Q: How does a small protein grip a site that mixes an exposed strand edge, greasy patches and charges of both signs? The target is an HTH luxR-type domain-containing protein from Actinomycetes.

Target sequence: MSIDVGVALIDEEPVFLPVGQEVNDSIGQYRSFLDQPGICVASLDHATRVIEANLEFTRQFGRSLADIRGRAFCELLHPSVRDKMGQQFTRLTDHHRPRFEERVLAVRPDHTVLGGELTGLALHGDAGYVESVMVLVRPDREQRDDLLIGRKKLLSNMEARVIEGVAAGVSTVQLASMLYLSRGGVEYHVTTLLRKLKASNRPALVSKAYSMGIFRLGSWPPRVLPEFVK

Starting binder: NKKGVAFTKDFKIIYFPYFEKGNDNLNLIVLIKDSDDNKFYDGEFVYDKDGNLIDEDVKDLPKKKKKKLLKVLKKIVKKVRKDDDDD

Predicted complex (target, then binder):
């Protein structure tokens, strides 16, 4: 006879700890709790200027806390996403929503791009008004490790020319003429690129290439950064 | 000061409560560290005035761990509402 004895059904009661009332920065109180790989955390004041950030944030953004404290958070972002991010922060601080999620592109001092998912959180004070904002950034870890770290030469020279043309809105017929390929040759490279970047169609391919930091930012026509070319 | 920290054997939780205007719903924003795997999660949970969960959003938390989390969150909600002077 064997008897399986279930795990004890006693729920552990939570232990509540008082939060320090004398500290103006939530991250400072919780730094050891919030320091972990894969999540960048910063606290912002009501004007969305950086108050504090965890170690992962400084590593991933490539910026010391001394360099960023007091700076507007949106200054760390790629210009193409600043307006949308500012609108989201305004909605957050105007009490429309306590939380938002948004794609983020940040530019490091070495001009490489950090892509990821940003969560913004409104932290309310005693009067119920937003006292500060916490941002959580989850970098595109899997795509980033394979495609954005710059140590892996992802694209052949021809693949780079093809994706540049696709991003510039050049048709298959025009690309074939420009690159001295058959139309089938261009289509072969587009198909290869779709697989490599896990994109379902050409618009998605272009969007993912920008999100992964493959293109030089702030320039036209689109150009693949040299570190991504074999 | 409505924010707080709660610990159980399974979780370390930082919680940020916010009462909605006009309906007394409690929005609970949480940051969670799982004691077993040290993974970090964030979420938003909304409770009505009677303590019923009416909305939830937490990314990538396994189902078994979410069930345990919800038990802890219910106790956090009770504490937050008791601490509120709206009685």
């Amino acid at each position: 006879m064997s008897i399986d004895v279930g795990v004890a059904l006693i729920d552990e009661e939570p232990v509540f700890l008082p939060v320090g009332q004398e500290v103006n920065d939530s991250i400072g109180q919780y730094r050891s709790f919030l320091d972990q790989p894969g999540i960048c955390v910063a606290s912002l004041d009501h004007a969305t200027r950086v108050i504090e950030a965890n170690l992962e944030f400084t590593r991933q953004f490539g910026r010391s806390l001394a360099d960023i404290r007091g700076r507007a958070f949106c200054e760390l972002l790629h210009p193409s996403v600043r307006d949308k991010m500012g609108q989201q922060f305004t909605r957050l601080t105007d009490h429309h929503r306590p939380r938002f999620e948004e794609r983020v592109l940040a530019v490091r001092p070495d001009h490489t791009v950090l892509g990821g998912e940003l969560t913004g959180l409104a932290l309310h004070g005693d009067a119920g008004y937003v006292e500060s904002v916490m941002v959580l950034v989850r970098p595109d870890r899997e795509q980033r490790d394979d495609l954005l770290i710059g140590r892996k030469k992802l694209l052949s020279n021809m693949e780079a020319r093809v994706i540049e043309g696709v991003a510039a809105g050049v048709s298959t017929v025009q690309l074939a003429s420009m690159l001295y390929l058959s139309r089938g040759g261009v289509e072969y490279h587009v198909t290869t690129l779709l697989r490599k970047l896990k994109a379902s169609n050409r618009p998605a391919l272009v969007s993912k290439a920008y999100s992964m930091g493959i293109f030089r930012l702030g320039s036209w026509p689109p150009r693949v950064l040299p570190e991504f070319v074999k | 000061n409505k924010k707080g920290v709660a610990f159980t054997k399974d979780f370390k939780i930082i919680y940020f409560p916010y009462f909605e205007k006009g309906n007394d719903n409690l929005n609970l924003i949480v940051l969670i560290k799982d004691s077993d795997d040290n993974k970090f999660y964030d979420g938003e949970f909304v409770y009505d005035k009677d303590g019923n969960l009416i909305d939830e959003d937490v990314k990538d938390l396994p189902k078994k761990k979410k069930k345990k989390l919800l038990k802890v969150l219910k106790k956090i909600v009770k504490k937050v509402r008791k601490d509120d002077d709206d009685d």

A: It has to satisfy backbone hydrogen bonds, cover nonpolar surface and find partners for the charges it encloses. The structures here are computed, and every verdict on binding is a prediction from a modelled interface, not a measurement. The starting binder is the reference until a variant ranks better, and all swaps are in the binder.

Q: What does K3I+F7E+D42T do?

A: K3 hydrogen-bonds to target S26, F7 pairs backbones with target V15 and touches L17, and D42 forms salt bridges with target R99 and R138 beside L136. The variant ranks worse. It has no reliable modelled placement, and no single swap can be blamed.

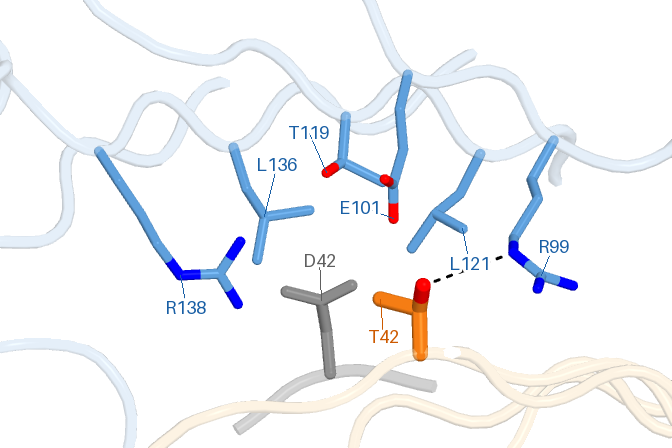
D42T near target R99, L136 and R138, with the old side chain gray, the new one orange and target residues blue. In every panel, a dashed line is a polar contact in that particular model; the text goes by what most predictions agree on, which may be fewer bonds.

Q: And D42S alone?

A: This removes the carboxylate between those two arginines, yet the ranking hardly moves. Serine hydrogen-bonds to target E101, and small contacts gained elsewhere may offset the lost salt bridges. The reference stays.

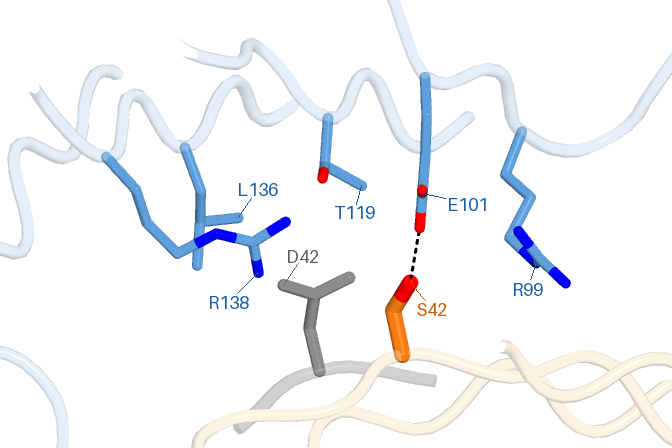
D42S with target R99, E101 and R138.

Q: What about K39F?

A: K39, on the binder's fourth strand, has no lasting contact with the target. The predicted effect is positive, so this becomes the reference. Phenylalanine makes no lasting contact either, leaving the gain unexplained.

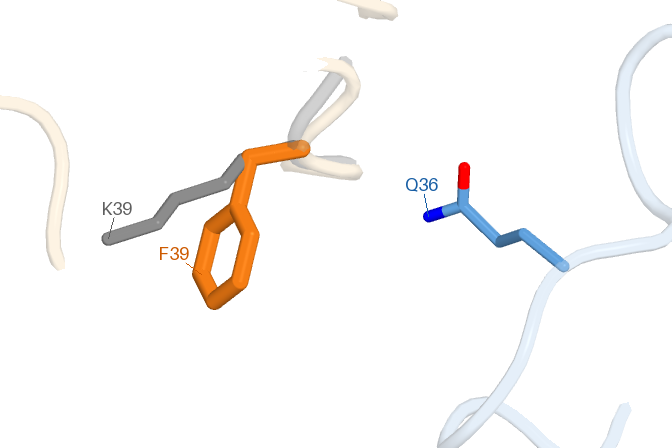
K39F near target Q36, with the old binder overlaid on the new pose.

Q: How does T8W+K12A fare?

A: T8 rests against target P14, and K12 against target F33. The modelled interaction gets weaker. Tryptophan touches target E13 and P14 and hydrogen-bonds to the E12 backbone, but alanine loses F33. Losing lysine's long nonpolar stem may outweigh the added contacts.

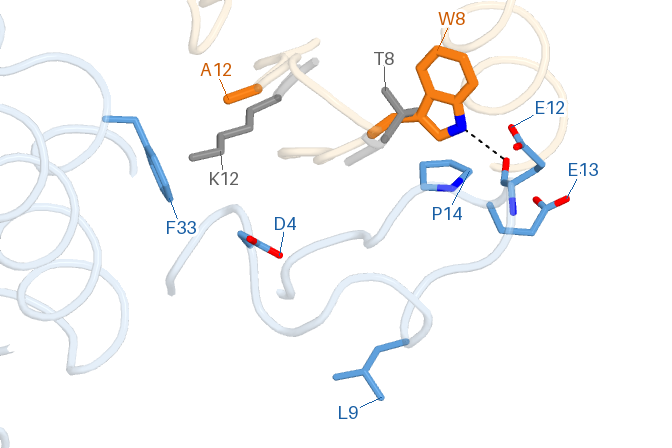
T8W+K12A with target E12, E13, P14 and F33.

Q: What happens with Y18F+K33S+D42Q?

A: Y18 touches target H124, K33 lies against target F33 and Q36, and D42 bridges the arginines. This variant ranks far worse. The binder repositions: phenylalanine meets target P98, serine keeps only F33, and glutamine hydrogen-bonds to R138. The lost charge pairing may contribute, but the swaps cannot be separated.

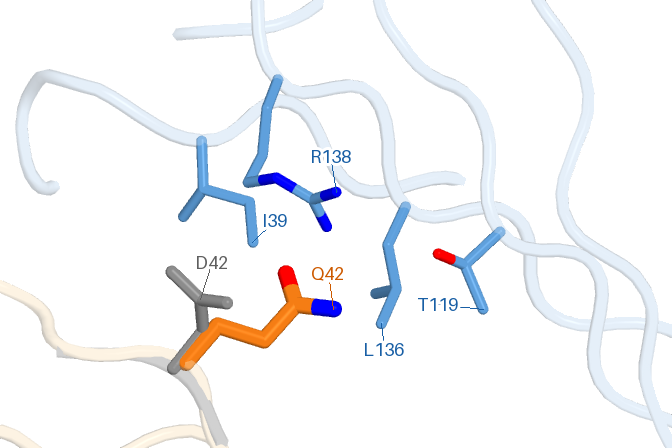
D42Q with target T119, L136 and R138.

Q: Take N1L+Y18L+I76V.

A: N1 hydrogen-bonds to the backbone of target G125, Y18 contacts target H124, and I76, in the binder's helix, touches target F16. The combination is predicted to be harmful. L1 only grazes the target loop, L18 touches target P98 and H124, and V76 retains its partner. The missing hydrogen bond is one possible cost.

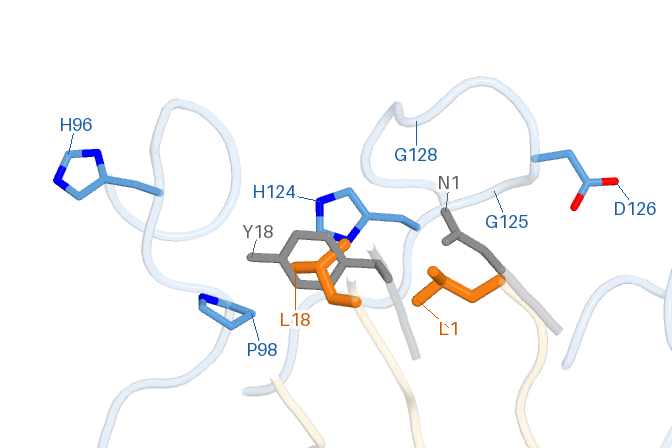
N1L+Y18L with target P98, H124 and G125.

Q: What about I14T+D42Y+D57N?

A: I14 sits against target Y30 and F33. D42 pairs with both arginines, and D57 with target R99, though close to the like-charged E101. Predicted binding diminishes sharply. In a changed pose, T14 hydrogen-bonds to the target F33 backbone, Y42 bonds to target T119 and leans on R138, and N57 loses contact. These bonds probably cannot replace both the nonpolar packing and the salt bridges.

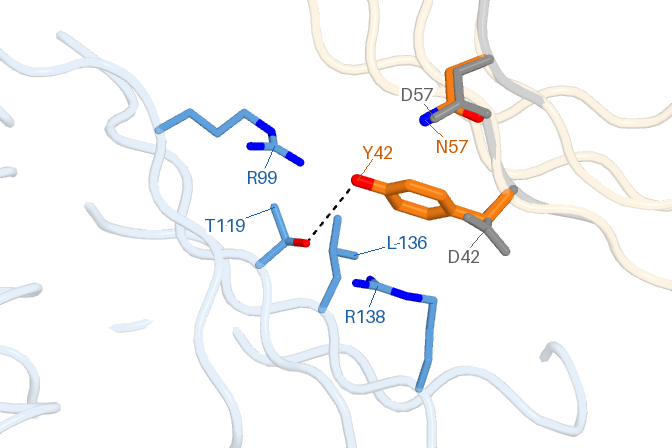
D42Y+D57N with target R99, T119 and R138.

Q: Does D10S matter?

A: D10 is a loop residue without a regular partner on the target. The swap is predicted to be harmless but no improvement, and is not kept. Serine hydrogen-bonds to target E12, a bond that may be worth little where water competes.

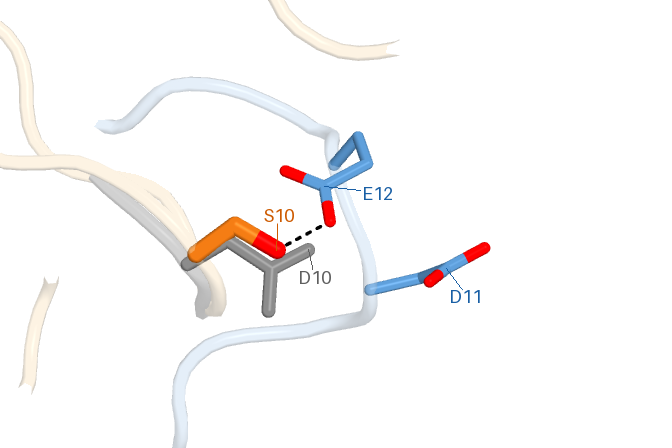
D10S beside target D11 and E12.

Q: And E20I+F40L+G43I?

A: E20 has no persistent contact and G43 just brushes target R99, whereas F40 nestles among target F33, L34, I39 and L136, with a backbone hydrogen bond to R138. The predicted effect is negative. None of the new residues holds a contact. Losing the ring from that greasy cluster is the likeliest cause, though it is not isolated.

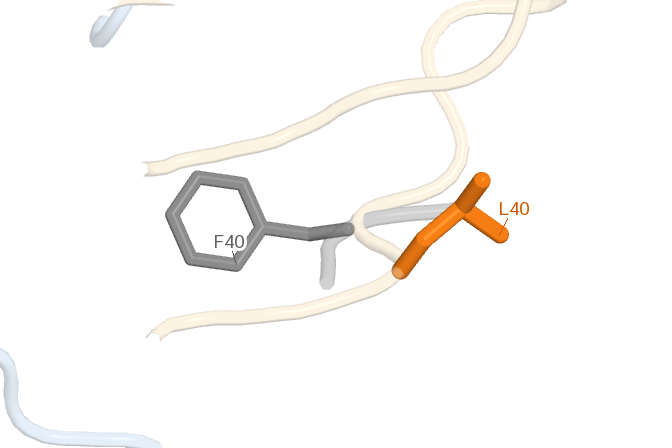
F40L, with no target residue close enough to draw.

Q: What comes of F7L+Y41G+D42A?

A: F7 touches target I3 and L17 while pairing with V15, Y41 skims target R138, and D42 holds its salt bridges. This one ranks worse. Leucine keeps the backbone pairing and touches target L9 and L17, but glycine and alanine make only glancing contacts. Alanine cannot pair with arginine, and glycine may loosen the strand.

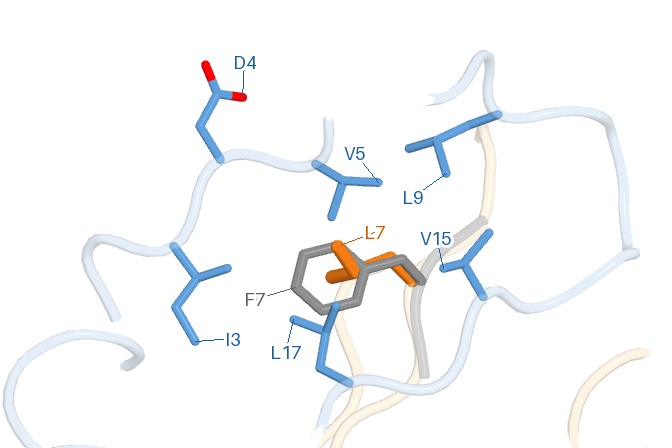
F7L with target I3, L9, V15 and L17.

Q: How about F7E+E44Y?

A: F7 has the contacts just described, and E44 touches target P98. The pair is predicted to boost binding, and both swaps enter the reference. E7 gives up the side-chain packing but keeps the backbone bond to target V15, while Y44 lies across target P98 and R99. Plausibly the backbone matters most at position 7 and tyrosine adds useful surface, but neither swap is tested alone.

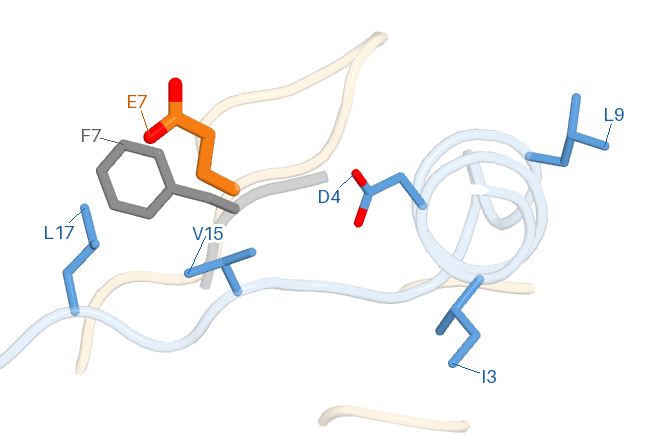
F7E with target I3, V15 and L17.

Q: What does N27L+D42S do?

A: N27 has no stable target contact, and D42 still joins the arginines. The modelled interaction gets much weaker. The binder shifts, with L27 barely reaching target A122 and L123, and S42 grazing target I39, L136 and R138. Since D42S was tolerated earlier, either the leucine or the changed background may matter.

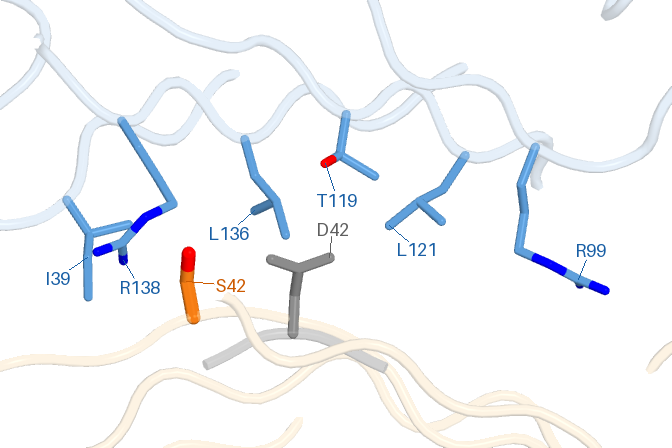
D42S with target I39, R99, L136 and R138.

Q: And K9E+N27L?

A: K9 touches target D11, and N27 is again unengaged. The ranking is essentially unchanged, so the reference stands. E9 puts a like charge near target D11, while L27 meets target P98. The effects may cancel or both be small, which casts suspicion on D42S in the previous variant.

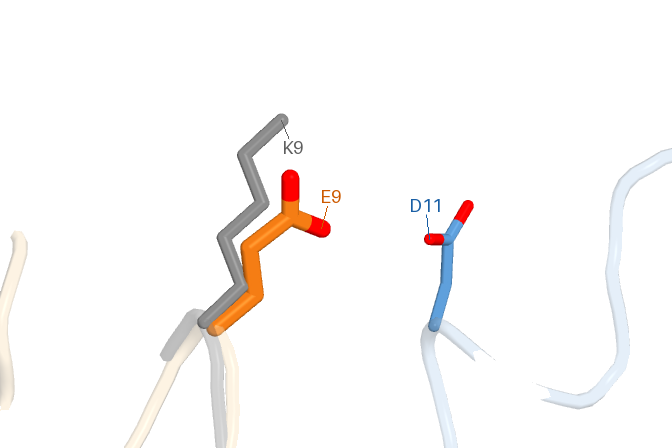
K9E beside target D11.

Q: What about I14L+K59I+K68D?

A: I14 contacts target Y30 and F33, K59 forms a salt bridge with target E101, and K68 in the helix has no fixed partner. The variant ranks better, and all three swaps are carried forward. L14 keeps both aromatic neighbors, I59 rests against target R138, and D68 stays free. Binder Y18 also gains a hydrogen bond to the target G128 backbone. A better nonpolar fit is possible, but the credit cannot be divided.

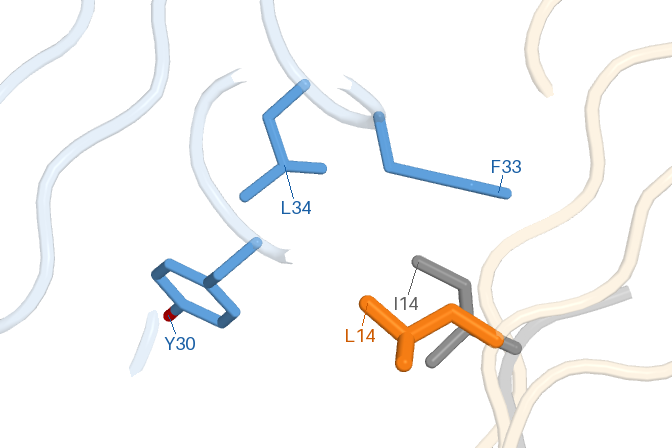
I14L with target Y30, F33 and L34.

Q: How does A6T+L14E+Y18I do?

A: A6 touches target F16, L14 meets target Y30 and F33, and Y18 holds the target loop at H124 and G128. These swaps are predicted to be very harmful. No trustworthy pose emerges. A charge against two aromatic rings is a likely cost, as is losing tyrosine's hydrogen bond.

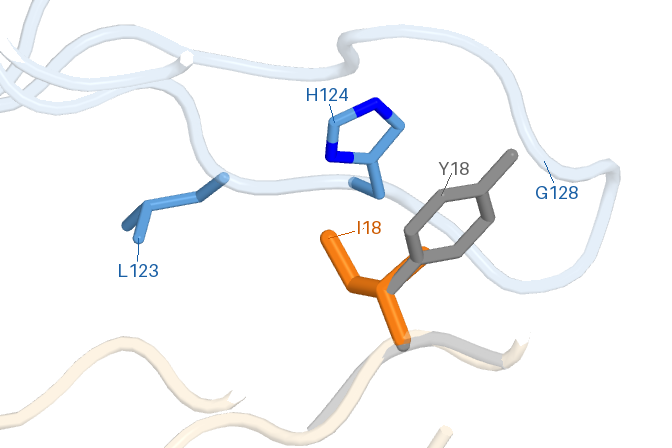
Y18I laid onto the reference pose, with target L123, H124 and G128.

Q: What about D24L alone?

A: D24, on the third strand, keeps no contact with the target. The predicted effect is strongly negative. Leucine also makes none, but the binder moves and its Y18 loses target G128. Contacts at position 24 do not explain this; aspartate may help shape the binder itself.

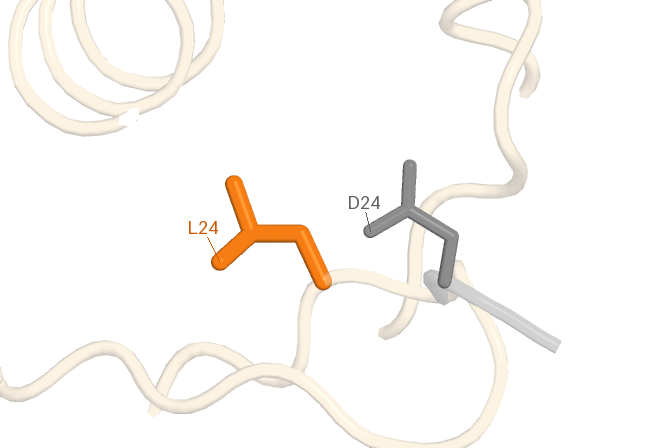
D24L, with no target residue near enough to show.

Q: And V5F+I13T+L14I?

A: V5 pairs backbones with target L17 and touches L17 and V19. I13 brushes target F33, and L14 contacts target Y30 and F33. The variant ranks much worse, with no dependable pose. Isoleucine served at position 14 before, so crowding by F5 or a less nonpolar core with T13 seems more likely.

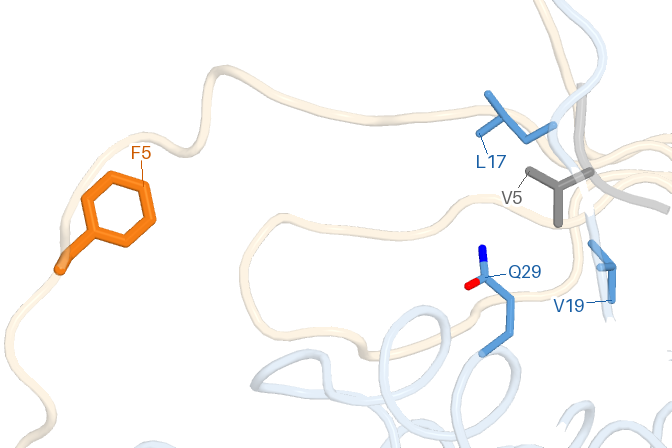
V5F laid onto the reference pose, with target L17, V19 and Q29.

Q: What does D42S do in this reference?

A: D42 still bridges target R99 and R138 and touches L136. Here the swap is predicted to diminish binding greatly. Serine keeps only a hydrogen bond to R99, and binder Y44 loses its contact with that arginine. The same swap was neutral in the starting binder, so its cost apparently depends on the surrounding residues, perhaps including Y44.

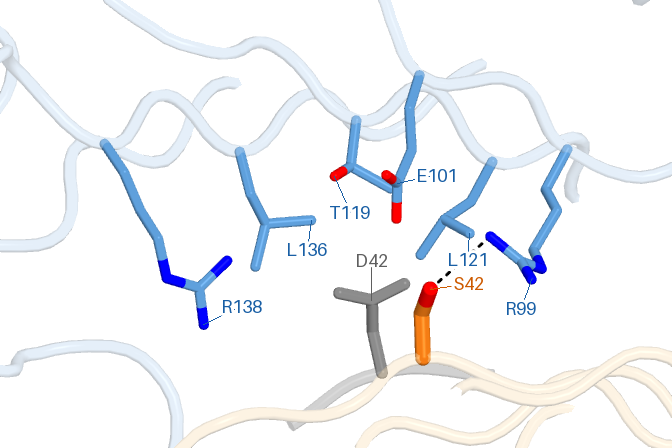
D42S with target R99, L136 and R138.

Q: Which design is best overall?

A: The one carrying F7E+I14L+K39F+E44Y+K59I+K68D. It ranks far better than the start, and its predicted interface is confident.

Final binder: NKKGVAETKDFKILYFPYFEKGNDNLNLIVLIKDSDDNFFYDGYFVYDKDGNLIDEDVIDLPKKKKKDLLKVLKKIVKKVRKDDDDD

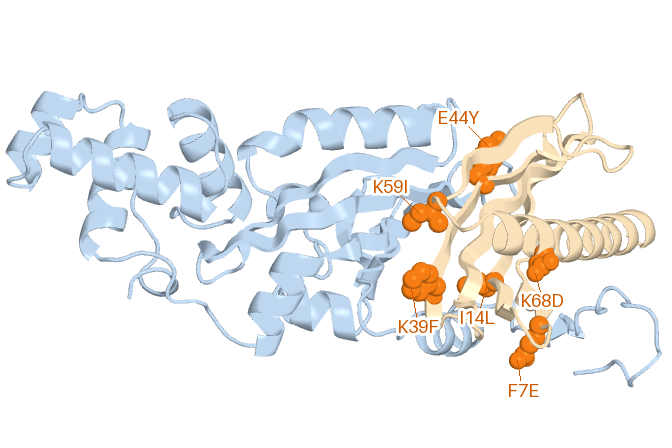
The final complex, with the target pale blue, the binder pale orange and side chains that differ from the start as orange spheres.

Q: What does this target want from a binder?

A: The predictions favor a strand that pairs with target V15 and L17 through binder positions 7 and 5, with valine at 5 and no need for a ring at 7. They favor leucine or isoleucine at 14 against target Y30 and F33, phenylalanine at 40 in the cluster around target F33, L34 and I39, and tyrosine at 18 by target H124 and G128. Around target R99 and R138, they favor aspartate at 42, supported by binder D57 and Y44. The best design also covers target F16 with binder A6, Y15, I76 and K79.

They disfavor replacing D42 in the improved binder, and putting leucine at 24, even though that position makes no lasting contact. Polar residues at 14, bulk at 5 and a smaller side chain at 40 also look risky, although that evidence comes only from combined swaps.